# Substitutions in a nanobody directed at a DUF6894 protein

The target was a DUF6894 domain-containing protein from Alphaproteobacteria.

Target sequence: MPRYYFRLTDGKQVFNNHKGIDLAGPAAAREDAVAFARSLAQGAVMPGFNWSGWLVSITDEHGRQVDEVPIDAVG

Starting nanobody (VHH): QVQLVESGGGVVQPGRSLRLSCAASGSLDMVLALGWYRQAPGKQRELVASILILNGRTNYADSVKGRFTISRDNSKNTMYLQMNSLKPEDTAVYYCYALDLGQSTERSLGTYDYWGQGTQVTVSS

Folding the sequences together gives this model.
């Protein structure tokens, strides 16, 4: 299975998952990123936080960007 | 993988101040936010204040705005809650909290909550 790496970023600093995740392909990787972004947007710790400019970036095992999921686009 | 240790609680008179500290240790590179919750007897645990690690943005419960201040020491992985103008209704166990973006070897990007053991704050005459 291909491996995908996920990063949360506001364009200046990056959180990432160093271990990566083996998934069937880019569509599966996007589904996981959307679910994660939705959980952040709905989180109770930062009520009313403006997620504008925040995104989940997906790269493959060769370092190429596969997709981006803006947090404010998922709800 | 994240350990949180609170200190600074105590018994004080109304109108006085306390400063709580929370020392964070372990694998902190995936911690998105730190915060303080409190729970009074017979009540639900409530968020008091939080700080987003990447940009320092803060959030406060309405009941503490203008009286409490959350801050971090950039060099020590330590978070503080300065509590001024304390009222009897601030009496509670205060918990340090960390929102972590997944320390698991699992396939998901979920979040995980880490909690300290709590420190008692009592405001009474």
């Amino acid at each position: 299975m291909p491996r995908y790496y996920f990063r949360l970023t506001d364009g200046k600093q990056v959180f990432n998952n160093h271990k990566g995740i083996d998934l069937a392909g880019p569509a599966a990787a996007r589904e996981d990123a959307v679910a994660f972004a939705r959980s952040l947007a709905q989180g109770a710790v930062m009520p009313g936080f403006n997620w504008s400019g925040w995104l989940v970036s997906i790269t493959d095992e060769h370092g190429r960007q596969v997709d981006e999921v803006p947090i404010d686009a998922v709800g | 993988q994240v350990q949180l240790v609170e200190s600074g609680g105590g018994v004080v008179q109304p109108g006085r101040s306390l400063r709580l500290s929370c020392a964070a240790s372990g694998s902190l590179d995936m911690v998105l936010a730190l915060g303080w919750y409190r729970q009074a007897p017979g009540k639900q645990r409530e968020l008091v204040a939080s700080i987003l690690i990447l940009n320092g943005r803060t959030n406060y419960a309405d009941s503490v705005k203008g009286r409490f201040t959350i801050s971090r020491d950039n060099s020590k992985n330590t978070m503080y809650l300065q509590m001024n103008s304390l009222k009897p209704e601030d009496t509670a166990v205060y918990y340090c909290y960390a929102l972590d973006l997944g320390q698991s070897t699992e396939r998901s990007l979920g979040t995980y909550d880490y909690w300290g053991q709590g420190t008692q704050v009592t405001v009474s005459s």

All structures and changes in binding were computational predictions, and none was tested experimentally.

## CDR1 and the hydrophobic contacts

The first trial made Y97R in CDR3 (numbering is sequential along each chain), replacing a tyrosine that lay against target V45. The modelled interaction got weaker, and the variant could not be placed reliably. A charged side chain probably suited the nonpolar valine poorly.

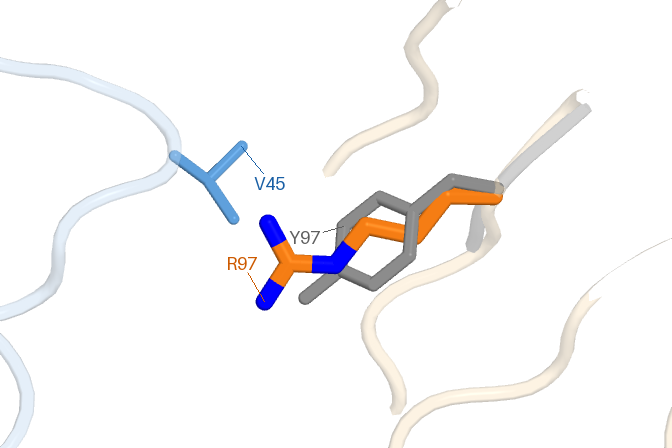
Y97R overlaid on the parent pose near target V45, with the old side chain gray, the new one orange and target residues blue. Only one of the repeated predictions is pictured each time, with dashes for its possible hydrogen bonds; only those that persist from model to model count as bonds in the text.

D29N altered a CDR1 aspartate with no consistent target partner. The result was a predicted loss, with no dependable model of the complex. The contacts did not explain it.

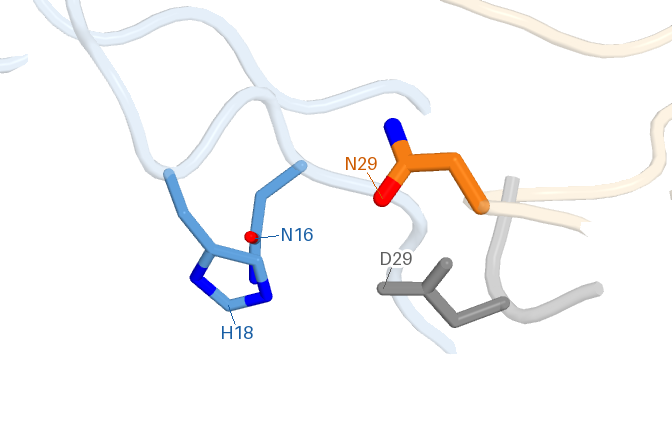
D29N overlaid on the parent pose near target N16 and H18.

In L32E+L52T+Y97I+L101S, the old residues had touched target L8 and F15, F49 and W54, V45, and F15 and F36, respectively. The set was predicted to be harmful, and no clear binding geometry emerged. Exchanging three leucines for polar or charged residues likely removed hydrophobic packing, although no single substitution could be blamed.

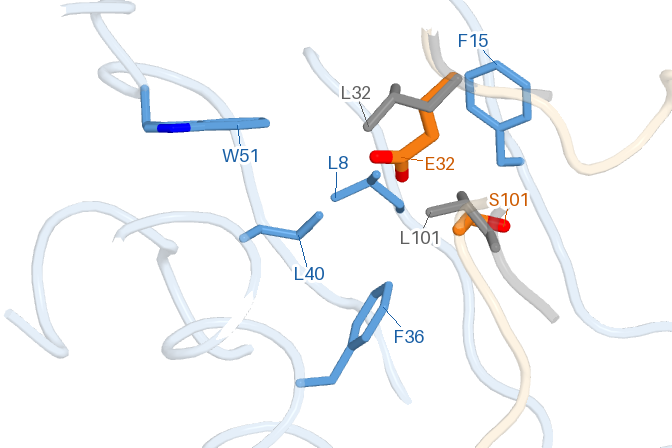
L32E and L101S overlaid on the parent pose near target L8, F15 and F36.

L109I changed a CDR3 leucine resting on target F6 and F36. It was predicted to be harmless but brought no gain, so the starting design remained the parent sequence. Isoleucine kept both partners and added target I21, apparently serving as an equivalent hydrophobic group.

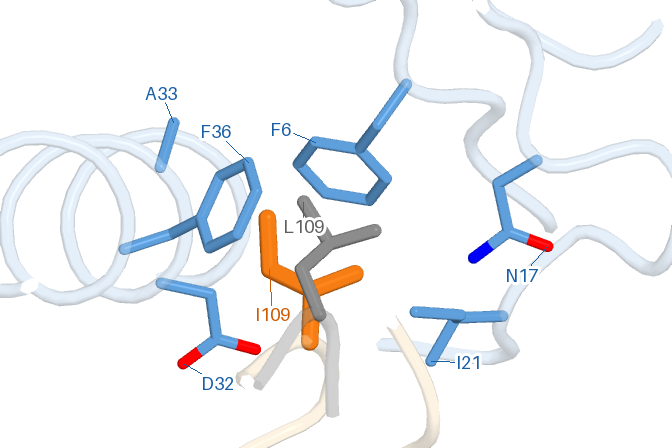
L109I with target F6, I21 and F36.

## CDR2 beside the target strand

L54E replaced a leucine that contacted target Q13 and F15. This was computed to be favorable and entered the parent sequence. Glutamate only grazed those residues, while binder L47 gained contact with target F49, and binder D113 with target V45. The benefit may therefore have been indirect.

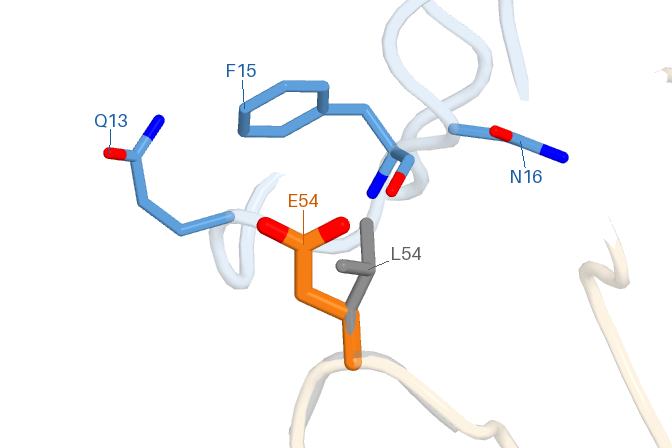
L54E near target Q13 and F15, with the old binder overlaid on the new pose.

## CDR3 and the aromatic surface

The next trial was L101I+S108A+D113I. Binder L101 had brushed target L8, H18 and F36, S108 had grazed target I21, and D113 had rested on target V45. The modelled interaction got stronger, and all three were carried forward. In a shifted pose, I101 met target L8, F15 and F36, while A108 touched target F6 and made a backbone hydrogen bond to target N17. I113 stayed on target V45. Together, the substitutions plausibly matched this nonpolar surface more closely.

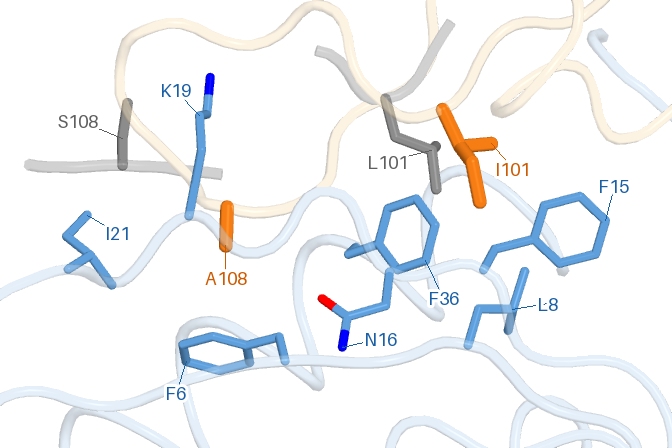
L101I and S108A with target F6, L8, F15 and F36.

Y97L+L99A+T111S+I113V followed. Binder Y97 (lightly), L99 and I113 had touched target V45, with L99 also reaching target M46, and T111 had lain against target S39 and L40. The combination was computed to be unfavorable. L97 met target M46, A99 kept its partners, and S111 and V113 touched target V45. Binder hydrogen bonds to the target backbone at A44 and P47 were lost or rearranged. The smaller side chains may collectively have packed less snugly.

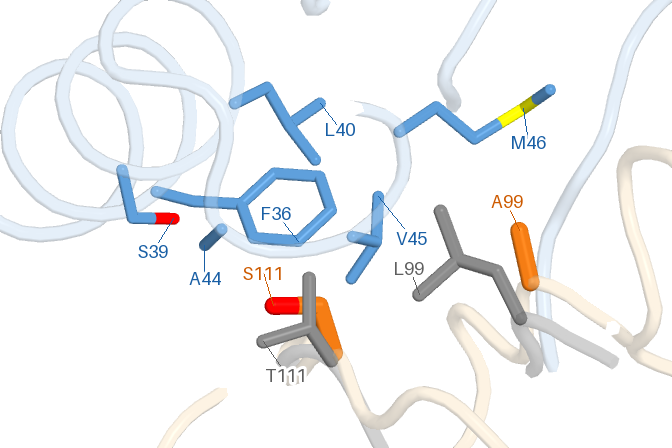
T111S and L99A with target S39, L40, V45 and M46.

S50Q+R107P+L109W replaced a serine without a regular partner, an arginine salt-bridged to target D32, and a leucine touching target F6, R7 and F36. A predicted loss followed. Q50 reached target M46 and W109 retained target F6 and F36, but P107 made no lasting contact, and binder A108 left target F6. Removing the salt bridge may have contributed.

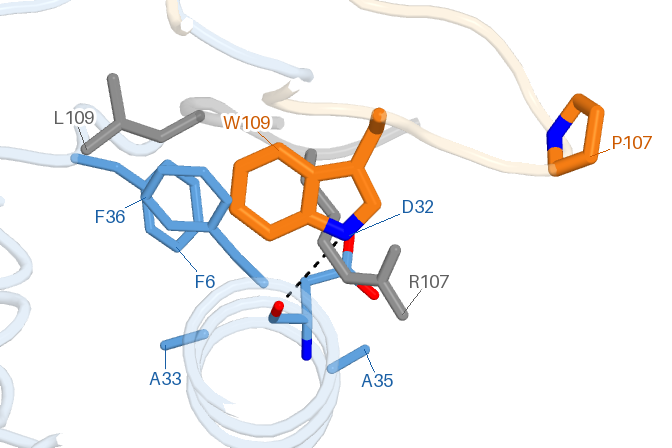
L109W and R107P near target F6, D32 and F36, with the old binder overlaid on the new pose.

I101H exchanged the isoleucine seated among target L8, F15 and F36. It was predicted to be severely damaging, and the variant had no reliable placement. A polar imidazole was probably a poor match for this hydrophobic cluster.

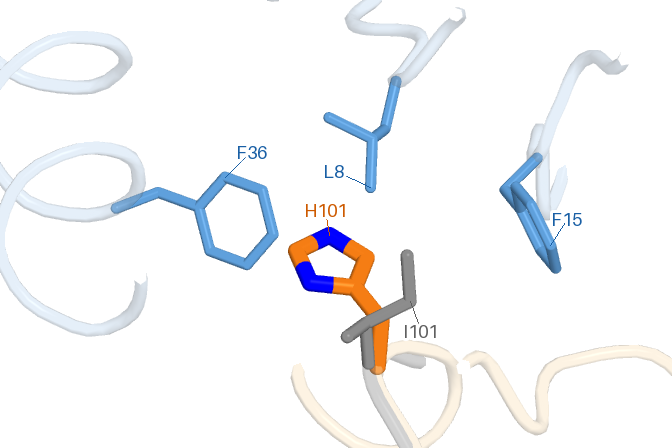
I101H overlaid on the parent pose near target L8, F15 and F36.

L109F altered only the leucine lying against target F6, R7 and F36. This gave a predicted gain and was retained. Phenylalanine kept those partners and extended to target L8 and F15, while binder A108 gained a backbone hydrogen bond to target D32. The flat ring likely filled the space among the target phenylalanines better than leucine or isoleucine.

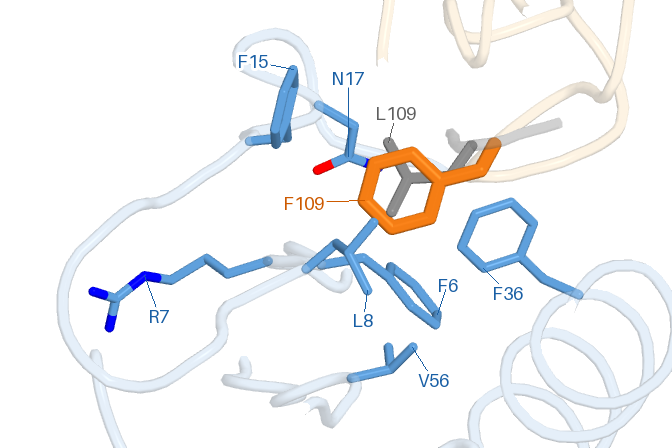
L109F with target F6, R7, L8, F15 and F36.

A108G removed the methyl group from a residue that touched target F6 and hydrogen-bonded through its backbone to target D32. The modelled interaction got much weaker, leaving no trustworthy pose. Lost packing and a more flexible loop were both plausible causes.

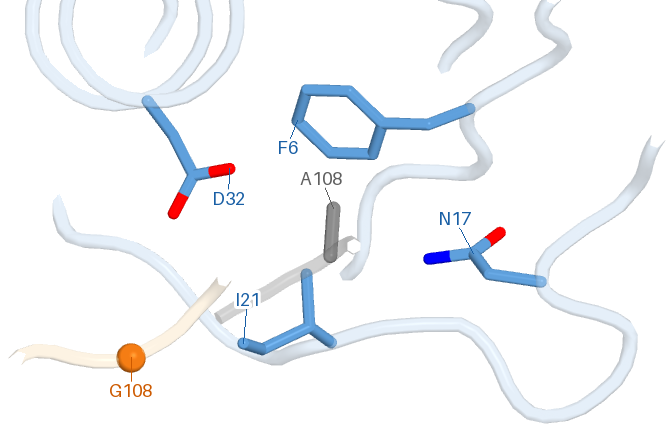
A108G overlaid on the parent pose near target F6 and D32.

T111S trimmed a threonine that now leaned on target F36. It was predicted to be tolerated, with little change, and was not adopted. Serine merely brushed target S39, while binder S50 picked up target F49. The threonine methyl group thus seemed to contribute little.

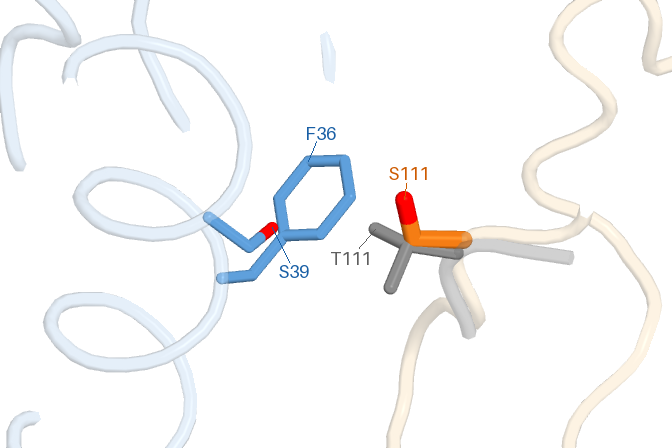
T111S with target F36 and S39.

## The rim and its neighboring contacts

In E54I+R57S+F109M+Y112R, binder E54 had touched target Q13 and F15, and R57 had contacted target F49 and hydrogen-bonded to the target N50 backbone. F109 had spanned target F6, R7, L8, F15 and F36, whereas Y112 had no stable partner. The set was predicted to be harmful. I54 added target W54 and a backbone hydrogen bond to target Q13, but S57 only skimmed target F49, M109 kept just target F6 and F36, and R112 remained unengaged. Losing the aromatic ring may have outweighed the new contacts.

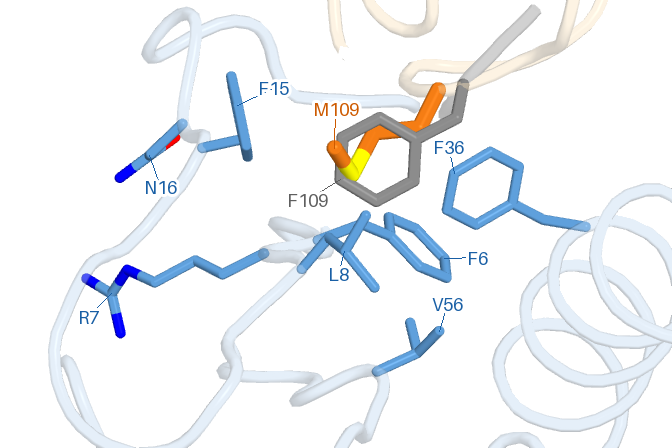
F109M with target F6, L8, F15 and F36.

L99I+Q103L+A108I+T111N came next. Binder L99 had contacted target V45 and M46, and Q103 had touched target N17 and hydrogen-bonded to the target G20 backbone. A108 had engaged target F6 and D32, and T111 target F36. The predicted loss was large, and the complex could not be modelled with confidence. Crowding at position 108 or loss of the glutamine hydrogen bond might have contributed.

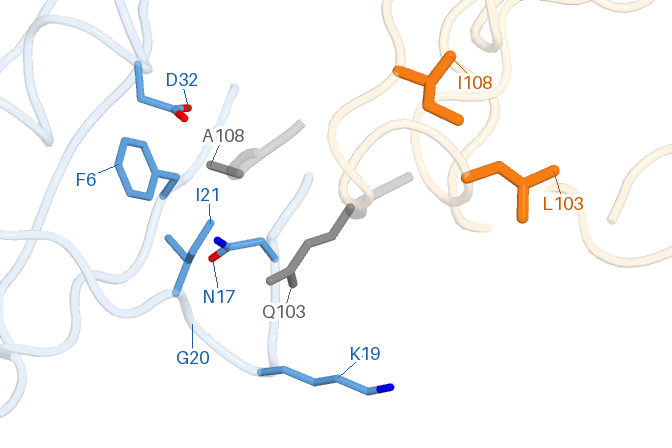
A108I and Q103L overlaid on the parent pose near target F6, N17, G20 and D32.

Q103K changed only the glutamine that engaged target N17 and G20. It was computed to be unfavorable. Lysine found no steady partner, and binder Y37 and R57 lost hydrogen bonds to the target backbone. The charged amine presumably could not reproduce the bonding geometry of the amide.

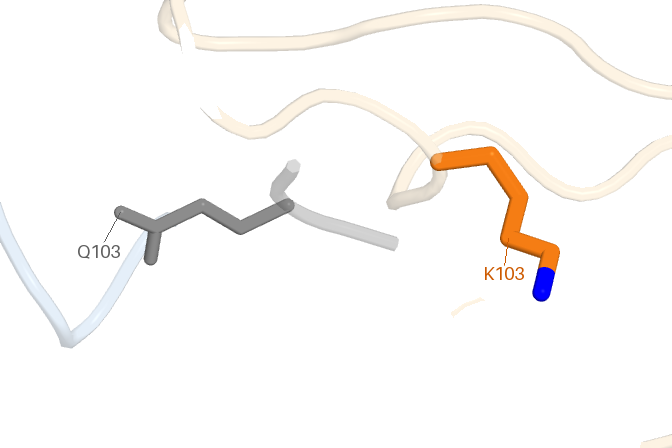
Q103K, with the old binder overlaid on the new pose.

M30N+E54L+R57A+L99A involved all three CDRs. The old residues had contacted target F15, Q13 and F15, F49 and N50, and V45 and M46, respectively. The combination was predicted to be advantageous and became the parent sequence. The restored L54 touched target Q13, V14, F15 and W54, while N30, A57 and A99 kept target F15, F49 and V45, respectively. Broader packing at position 54 may have helped, but glutamate had earlier outperformed leucine there, so any preference probably depended on the surrounding sequence and pose.

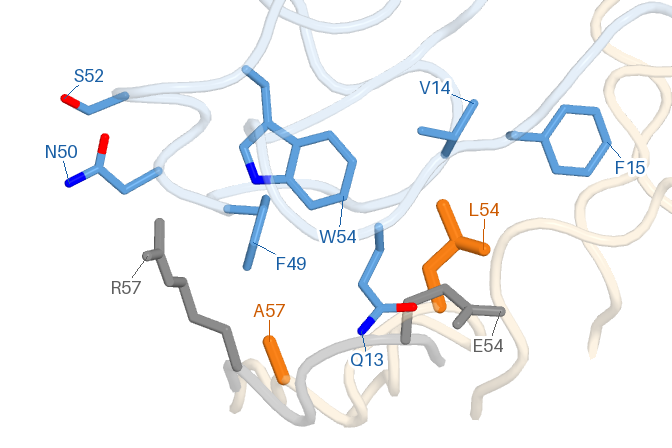
E54L and R57A with target Q13, V14, F15, F49 and W54.

Q103L replaced the glutamine, which now hydrogen-bonded to both target N17 and the target G20 backbone. The modelled interaction got weaker. Leucine made no persistent contact, likely because its side chain could form neither bond.

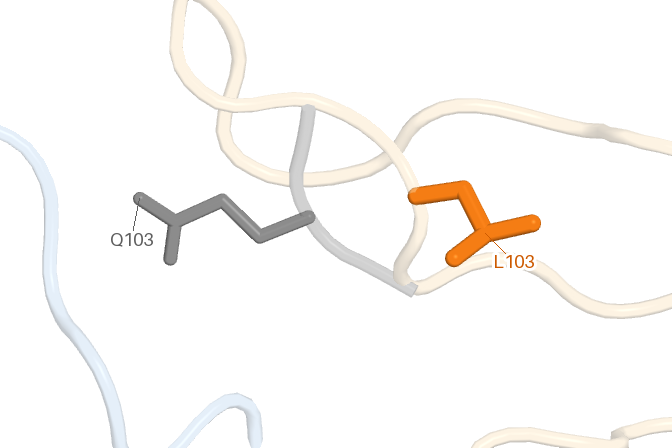
Q103L, with the old binder overlaid on the new pose.

In I51W+Q103H+E106V+F109W, binder I51 had grazed target M46, and E106 target I21 and D32. Q103 had bonded to target N17 and G20, and F109 had lain against target F6, R7, F15 and F36. The set was predicted to be damaging. W51 and V106 remained marginal and W109 added target N17, but H103 lost its partners. Loss of the glutamine was a plausible cause, consistent with the single substitutions there.

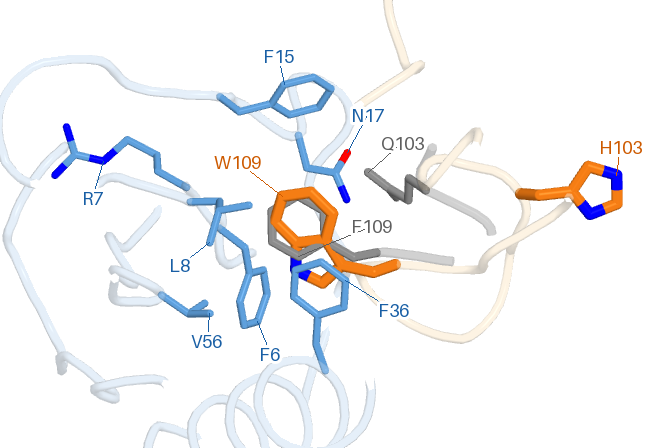
F109W and Q103H with target F6, F15, N17 and F36.

## The interface as a whole

The best design was the parent sequence established by M30N+E54L+R57A+L99A. It differed from the start by M30N+R57A+L99A+L101I+S108A+L109F+D113I and showed a large predicted gain over it, with a confidently modelled interface.

Final sequence: QVQLVESGGGVVQPGRSLRLSCAASGSLDNVLALGWYRQAPGKQRELVASILILNGATNYADSVKGRFTISRDNSKNTMYLQMNSLKPEDTAVYYCYAADIGQSTERAFGTYIYWGQGTQVTVSS

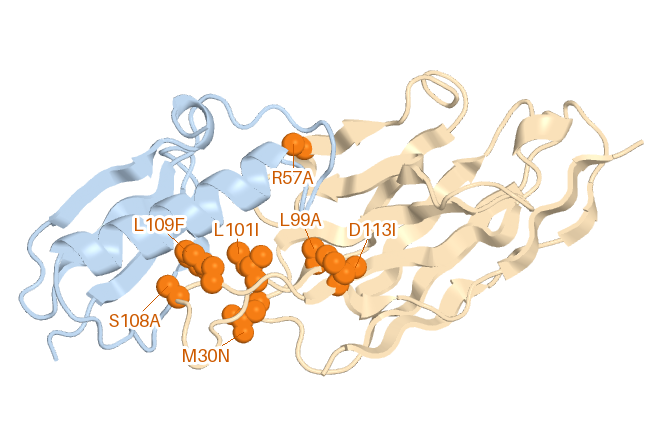
The final complex, with the target pale blue, the binder pale orange and side chains that differ from the start as orange spheres.

The predictions favored a hydrophobic CDR3 over target F6, F15 and F36, with isoleucine at binder position 101, alanine at 108 and phenylalanine at 109. Beside this core, they favored glutamine at 103 for hydrogen bonds to target N17 and G20 and, less certainly, arginine at 107 opposite target D32. Nonpolar binder residues L32, L52, A57 and A99 covered the adjoining surface of target L8, V45, M46, F49 and W54. Binder position 111 accepted threonine or serine, and the preference at 54 appeared to depend on context. The predictions argued most strongly against histidine at 101 and glycine at 108, and also against lysine or leucine at 103 and, in the starting design, arginine at 97 or asparagine at 29.